User: The target is a HotDog ACOT-type domain-containing protein from Bacillota.

Target sequence: MIGVDRHIAAAHMVLGKDLNPHGTLFAGQAVSYMIECGFLAVQSFLHSSHIVCLGVDGLRFLRPVHKENTIQLDSLIVYAGTASVGVYVQLLIAGGGRQAAEGFVSFVCIDEQTGQSRPHGMILTSLSGNEKKLQDMYMTYKGMTR

Starting minibinder: NEYRERMREAARSFQKKSRQLTEQLIQELEEVGSGKSEEEKRAKRKIAEKLERKRKEATASFFRKQKEIYREYKASQ

Predicted structure:
């Protein structure tokens, strides 16, 4: 239902430069991929060109990712406030769909000239049961009431 | 309205391209195989670098399309 406009996928192969000293994907690089994927989902969803990342909530690293693994990232917009957007992002190891990381990324639309938040004018409609559950999780992390 | 529709079309096109590049990376890496030779490792690295460039180019093209749509909308105000 909320398919193409809310959902972005990306894929990368893990290279030697992306590894921590233990030979698995460095957490900082994983978060960078996750934020980028979420950013593109928001940029695709909003009609505004000026958005900034506010932070990440519920970040969990569930499985190690090794050199030359291919990873896939999926992002899904789960919350739209007046100026803010919340995105669920997960990182999967290709070839089995095993979840290696997940988290929620927050973005805000800003007025470039003033640097203050600006309403984006978009609303989220038609959330499925699973998407609504993710929205509820996001709102809990942000201290919001439904 | 026409502005929102054009922006949605640009986003759908970008999302489709992003999926295609994801599938291409996976397929090309699989075609090299799972060998451990330096030749195979170099081939995989070249594929990964190529697809990363293509992904960045697709993203830049998407941003340019959004700017074009916005400029045309403003010109019609």
């Amino acid at each position: 239902m909320i398919g193409v406009d809310r959902h972005i996928a990306a894929a990368h192969m893990v290279l030697g430069k992306d590894l921590n000293p233990h030979g698995t994907l460095f957490a900082g690089q994983a978060v960078s991929y996750m934020i980028e994927c979420g950013f593109l989902a928001v940029q695709s969803f909003l009609h505004s060109s000026h958005i900034v990342c506010l932070g990440v909530d519920g970040l969990r690293f569930l499985r190690p990712v090794h050199k030359e693994n291919t990873i896939q990232l999926d992002s899904l917009i789960v919350y739209a406030g007046t100026a803010s957007v919340g995105v669920y992002v997960q990182l999967l190891i290709a070839g089995g769909g095993r979840q290696a990381a997940e988290g929620f990324v927050s973005f805000v639309c800003i007025d470039e000239q003033t640097g203050q938040s600006r309403p984006h004018g978009m609303i989220l409609t038609s959330l499925s049961g699973n998407e609504k559950k993710l929205q509820d999780m996001y709102m809990t992390y942000k201290g919001m009431t439904r | 309205n026409e502005y929102r529709e054009r922006m949605r079309e640009a986003a759908r096109s970008f999302q489709k391209k992003s999926r295609q590049l994801t599938e291409q990376l996976i397929q090309e890496l699989e075609e090299v195989g799972s060998g451990k030779s330096e030749e195979e490792k170099r081939a995989k690295r070249k594929i990964a670098e190529k697809l990363e460039r293509k992904r960045k180019e697709a993203t830049a093209s998407f941003f340019r399309k959004q700017k074009e749509i916005y400029r045309e909308y403003k010109a019609s105000q």

Model: All structures and binding effects here are computed, and only experiments could confirm them.

User: The first step is R12Q with I26M. Binder Arg12 has no steady contact, and Ile26 grazes target Thr70 and Gln72. What happens to the interaction?

Model: It is predicted to loosen, and the binder cannot be placed reliably. Such sparse original contacts don't explain why. The starting design remains the template.

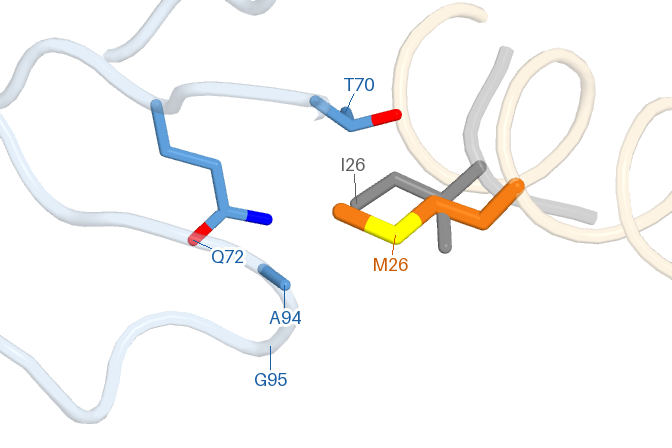
I26M near target Thr70 and Gln72, with the old side chain gray, the new one orange and target residues blue. Throughout, dashed lines are the polar contacts of just the one model drawn; some don't hold up in repeat predictions, and the text doesn't count them.

User: Binder Ser18 hydrogen-bonds to target Ala9's backbone, and Phe62 rests against target Gln43 and Ser44. Do S18I and F62N make a worse binder?

Model: Yes, predicted binding is far worse, with no dependable pose. Losing either the hydroxyl or the aromatic surface could be responsible.

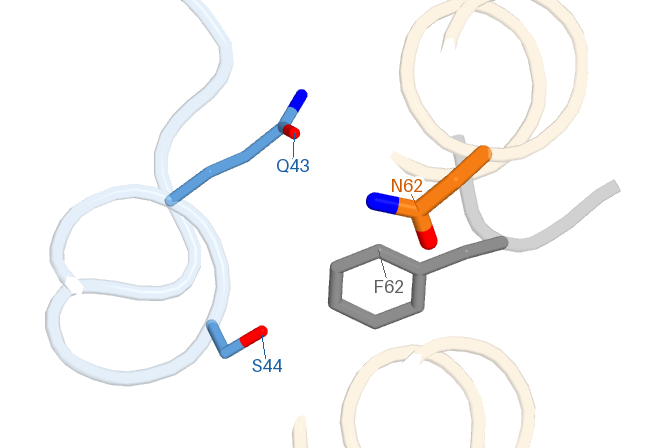
F62N beside target Gln43 and Ser44.

User: Are Q15R and L51Y likely to hurt? Binder Gln15 bonds to target Asp5's backbone and touches Asp5 and Ile8, while Leu51 has no regular partner.

Model: No, they are expected to help, and this becomes the template. Arg15 keeps those contacts, reaches target Val4 and its backbone, and forms a salt bridge with Asp5. Tyr51 finds no partner, so arginine's reach and charge are the likelier cause, though neither swap is tested alone.

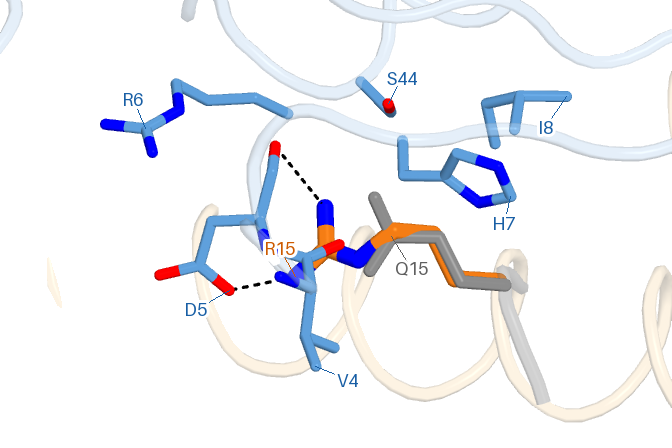
Q15R with target Val4, Asp5 and Ile8.

User: Binder Tyr3 lies against target His47, and Gln66 bonds to target Gln43's side chain and backbone. Should I prioritize Y3F with Q66K?

Model: Yes, predicted binding rises, and both join the template. Phe3 still meets His47. Lys66 keeps the Gln43 bonds and adds one to target Leu46's backbone, plausibly because its amine suits the carbonyls where that helix ends. The swaps' separate shares are unknown.

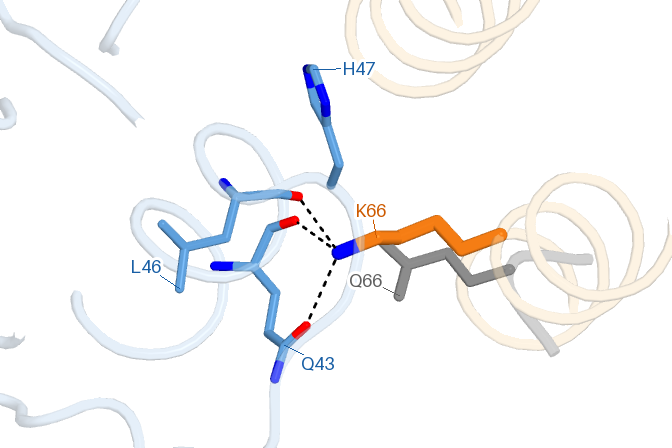
Q66K with target Gln43, Leu46 and His47.

User: Do F63P and K66R gain affinity? Binder Phe63 covers target Phe39, Leu40 and Gln43, and Lys66 bonds to target Gln43 and Leu46.

Model: No, modelled affinity falls. Arg66 bonds to more of the target's backbone, now including His47 and Ser48, but Pro63 only brushes Gln43. Proline may distort the binder's second helix, although arginine could also contribute.

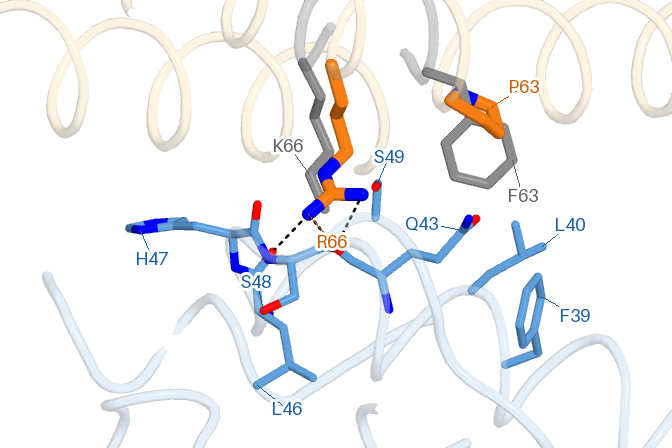
F63P and K66R near target Phe39, Leu40, Gln43 and Leu46.

User: Binder Ala11 sits against target Ser44, and Lys66 holds target Gln43 and Leu46. True or false: A11Y with K66R binds less tightly than the template.

Model: True, far less tightly in the prediction. Arg66 keeps lysine's bonds, and Tyr11 adds contacts with target His7 and Ile8. However, binder Arg15 loses its bond to target Asp5, and Phe62 leaves target Gln43. Tyrosine may be too bulky here, but K66R is a suspect too.

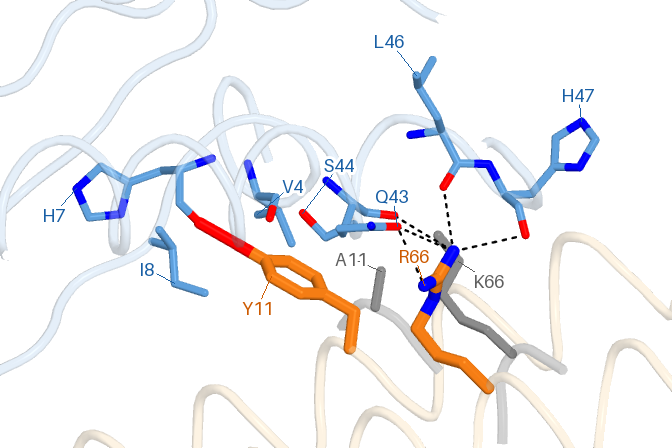
A11Y and K66R near target His7, Ile8, Gln43 and Ser44.

User: What do F14M and R55Y do? Binder Phe14 touches target Ile8 and Leu40, while Arg55 bonds to target Ala11's backbone and leans on His12.

Model: They greatly loosen the predicted interaction. Met14 retains only Leu40, and Tyr55 trades both partners for target Ala10. Reduced hydrophobic packing and the missing backbone bond may each matter.

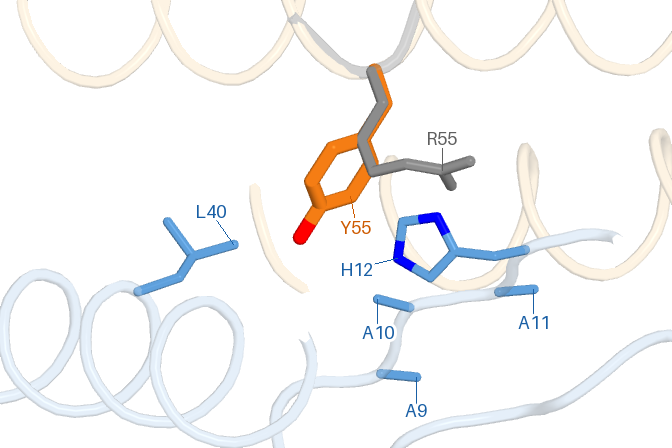
R55Y near target Ala10, Ala11 and His12.

User: Does F62L alone make a worse binder? Binder Phe62 spans target Gln43 and Ser44.

Model: Yes, it is predicted to bind worse. Leu62 hardly reaches Ser44, and binder Phe63 loses target Leu40. Leucine is still hydrophobic, so the ring's size and flat shape seem important, consistent with the F62N step.

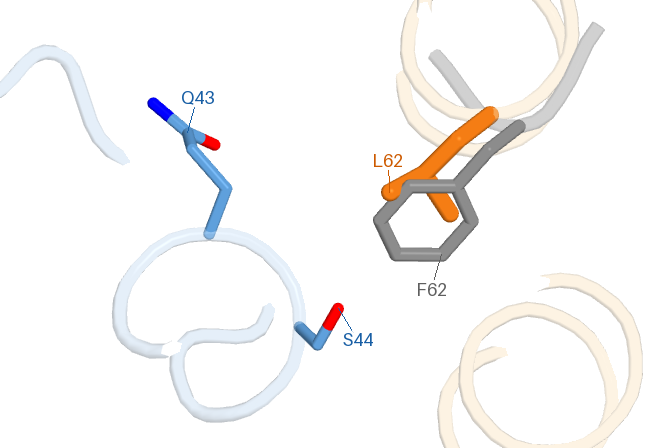
F62L beside target Gln43 and Ser44.

User: Binder Thr22 contacts target Ala11 and Gln72. Is T22V likely to hurt?

Model: No, it is predicted to help, and it enters the template. Val22 keeps both contacts and adds target Ala9 and Ala10. Replacing a hydroxyl with a methyl preserves the shape and probably suits this alanine-rich strand better.

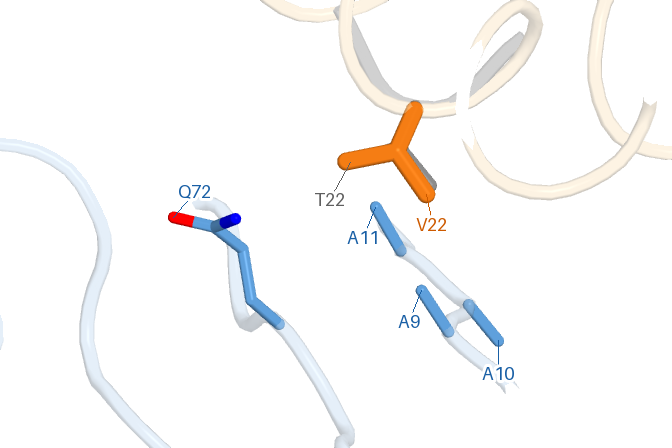
T22V with target Ala9, Ala10, Ala11 and Gln72.

User: Should I prioritize K66E? Binder Lys66 bonds to target Gln43's side chain and the backbones of Gln43 and Leu46.

Model: No, computed binding drops. Glu66 keeps only the side-chain bond, and binder Phe3 and Arg4 lose target His47. A carboxylate cannot donate hydrogen bonds to backbone carbonyls, which likely explains the drop.

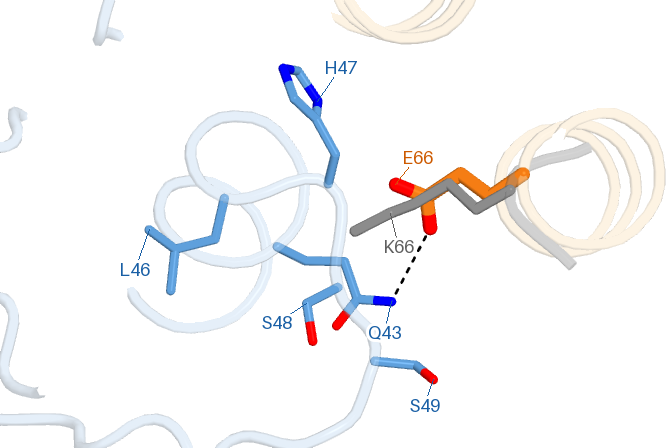
K66E near target Gln43, Leu46 and His47.

User: Binder Phe14 meets target Ile8 and Leu40, and Phe63 meets target Phe39, Leu40 and Gln43. Do F14L and F63G gain affinity?

Model: No, predicted affinity is about unchanged, so the template stays. Leu14 keeps both partners, while Gly63 has none. Phe63's ring may be dispensable, or gains may offset its loss, since binder Arg15 and Leu25 pick up target His7 and His12, respectively.

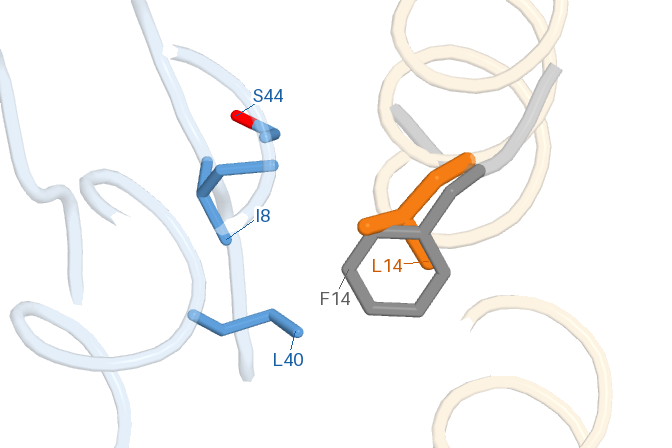
F14L with target Ile8 and Leu40.

User: Next come F3V, R15E, F63W and K66S. On the target, Phe3 touches His47; Arg15, Asp5 and Ile8; Phe63, Phe39, Leu40 and Gln43; and Lys66, Gln43 and Leu46. True or false: this variant binds less tightly.

Model: True, predicted binding is much weaker, and no trustworthy pose emerges. Glu15 might repel Asp5 and Ser66 may be too short, but four simultaneous swaps obscure the cause.

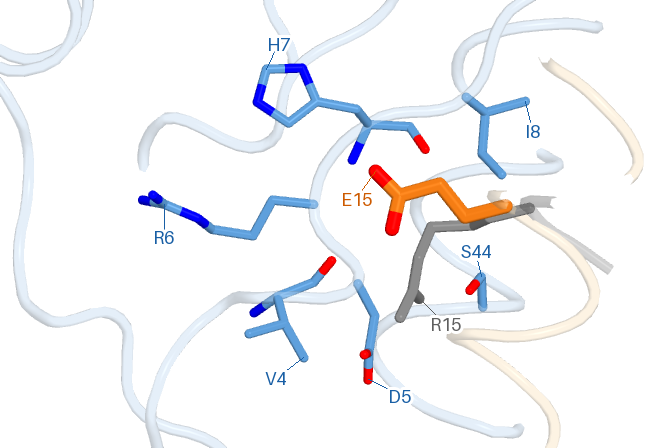
R15E near target Val4, Asp5 and Ile8.

User: What do R4N, R8D, K41L and T59I do? Binder Arg4 rests on target His47, while Arg8, Lys41 and Thr59 only skim target His47, Glu68 and Leu40, respectively.

Model: They tighten the modelled interaction, and all four carry into the template. Asn4 and Asp8 both hydrogen-bond to His47, Leu41 lies against Glu68, and Ile59 against Leu40. Short polar groups seem to suit the histidine, and isoleucine the leucine, but no single swap can be credited.

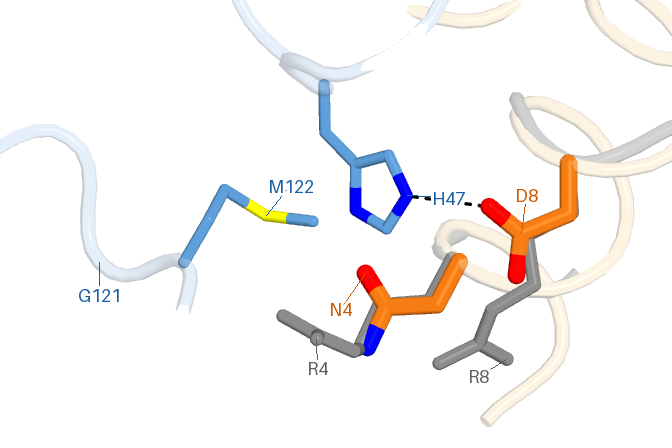
R4N and R8D around target His47.

User: Binder Arg15 bonds to target Asp5's backbone, and Lys66 to those of target Gln43 and Leu46. Do R15F and K66F make a worse binder?

Model: Yes, far worse by prediction. Phe15 moves to target His7 and Leu40, and Phe66 touches target Gln43, His47 and Ser48. The rings cannot replace the hydrogen bonds, which is probably costly, and binder Arg19 also loses its salt bridge with Asp5.

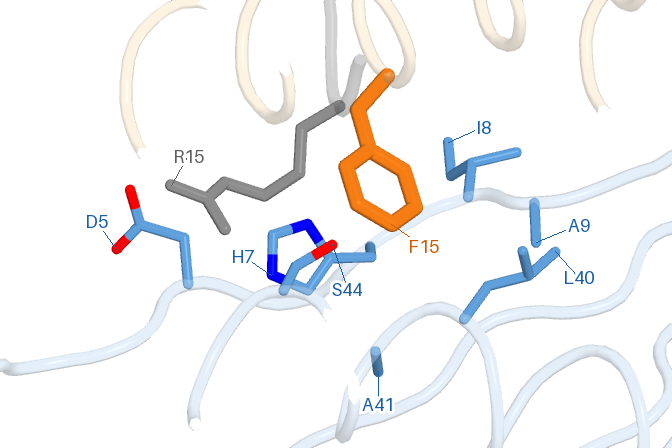
R15F near target Asp5, His7 and Leu40.

User: Is L41M likely to hurt? Binder Leu41 touches target Glu68.

Model: No, the predicted interaction stays about the same, and the template keeps leucine. Met41 also touches Glu68, so either nonpolar chain appears adequate.

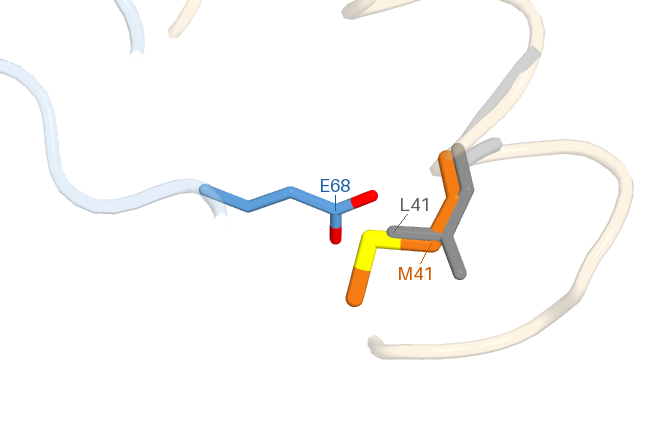
L41M beside target Glu68.

User: Should I prioritize N4Y, R15M, A48R and E52Q? Binder Asn4, Arg15 and Glu52 hydrogen-bond to target His47, Asp5 and His12, respectively, and Ala48 sits against target Met13.

Model: No, expected binding falls sharply. Tyr4 and Met15 still touch their partners but lose the bonds, and Gln52 lets go of His12. Arg48 gains a bond to Met13's backbone but approaches the like-charged target Lys17. Lost bonds and repulsion may both contribute.

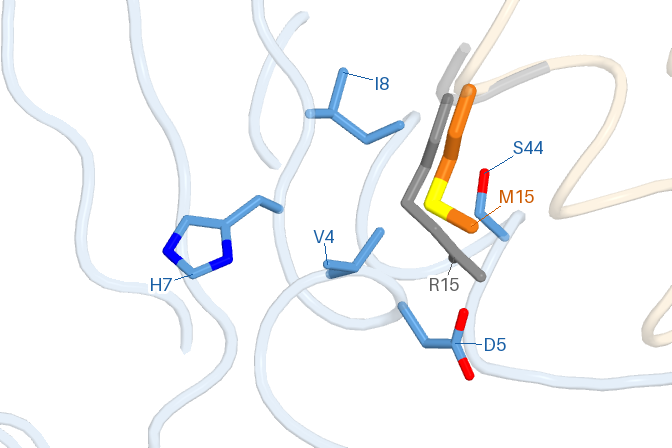
R15M near target Asp5 and Ile8.

User: Which design is best overall?

Model: The template carrying Y3F, R4N, R8D, Q15R, T22V, K41L, L51Y, T59I and Q66K. It is predicted to bind far better than the start, with a confidently modelled interface.

Final sequence: NEFNERMDEAARSFRKKSRQLVEQLIQELEEVGSGKSEEELRAKRKIAEKYERKRKEAIASFFRKKKEIYREYKASQ

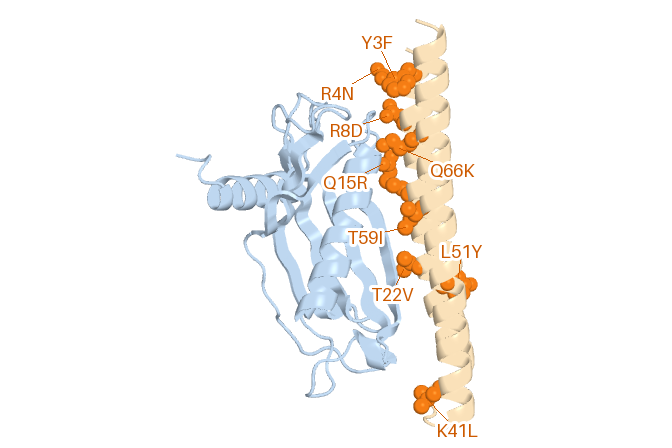
The whole final complex, with the target pale blue, the binder pale orange and side chains that differ from the start as orange spheres.

User: What does this target want from a binder?

Model: The predictions favor long, positive hydrogen-bond donors at two binder positions: Arg15 for target Asp5, and Lys66 for the backbones of target Gln43 and Leu46. Single swaps support valine at 22, against the target's alanine-rich strand, and phenylalanine at 62, over target Gln43 and Ser44.

Evidence from combined swaps suggests short polar residues at 4 and 8 for target His47, hydrophobic ones at 14 and 59 for target Leu40, and keeping Glu52 and Arg55 beside target His12. Positions 41 and 63 appear more tolerant.

The predictions disfavor glutamate at 66 and leucine at 62. Less certainly, they argue against acidic or nonpolar residues at 15, phenylalanine at 66, bulk at 11, arginine at 48 and proline at 63.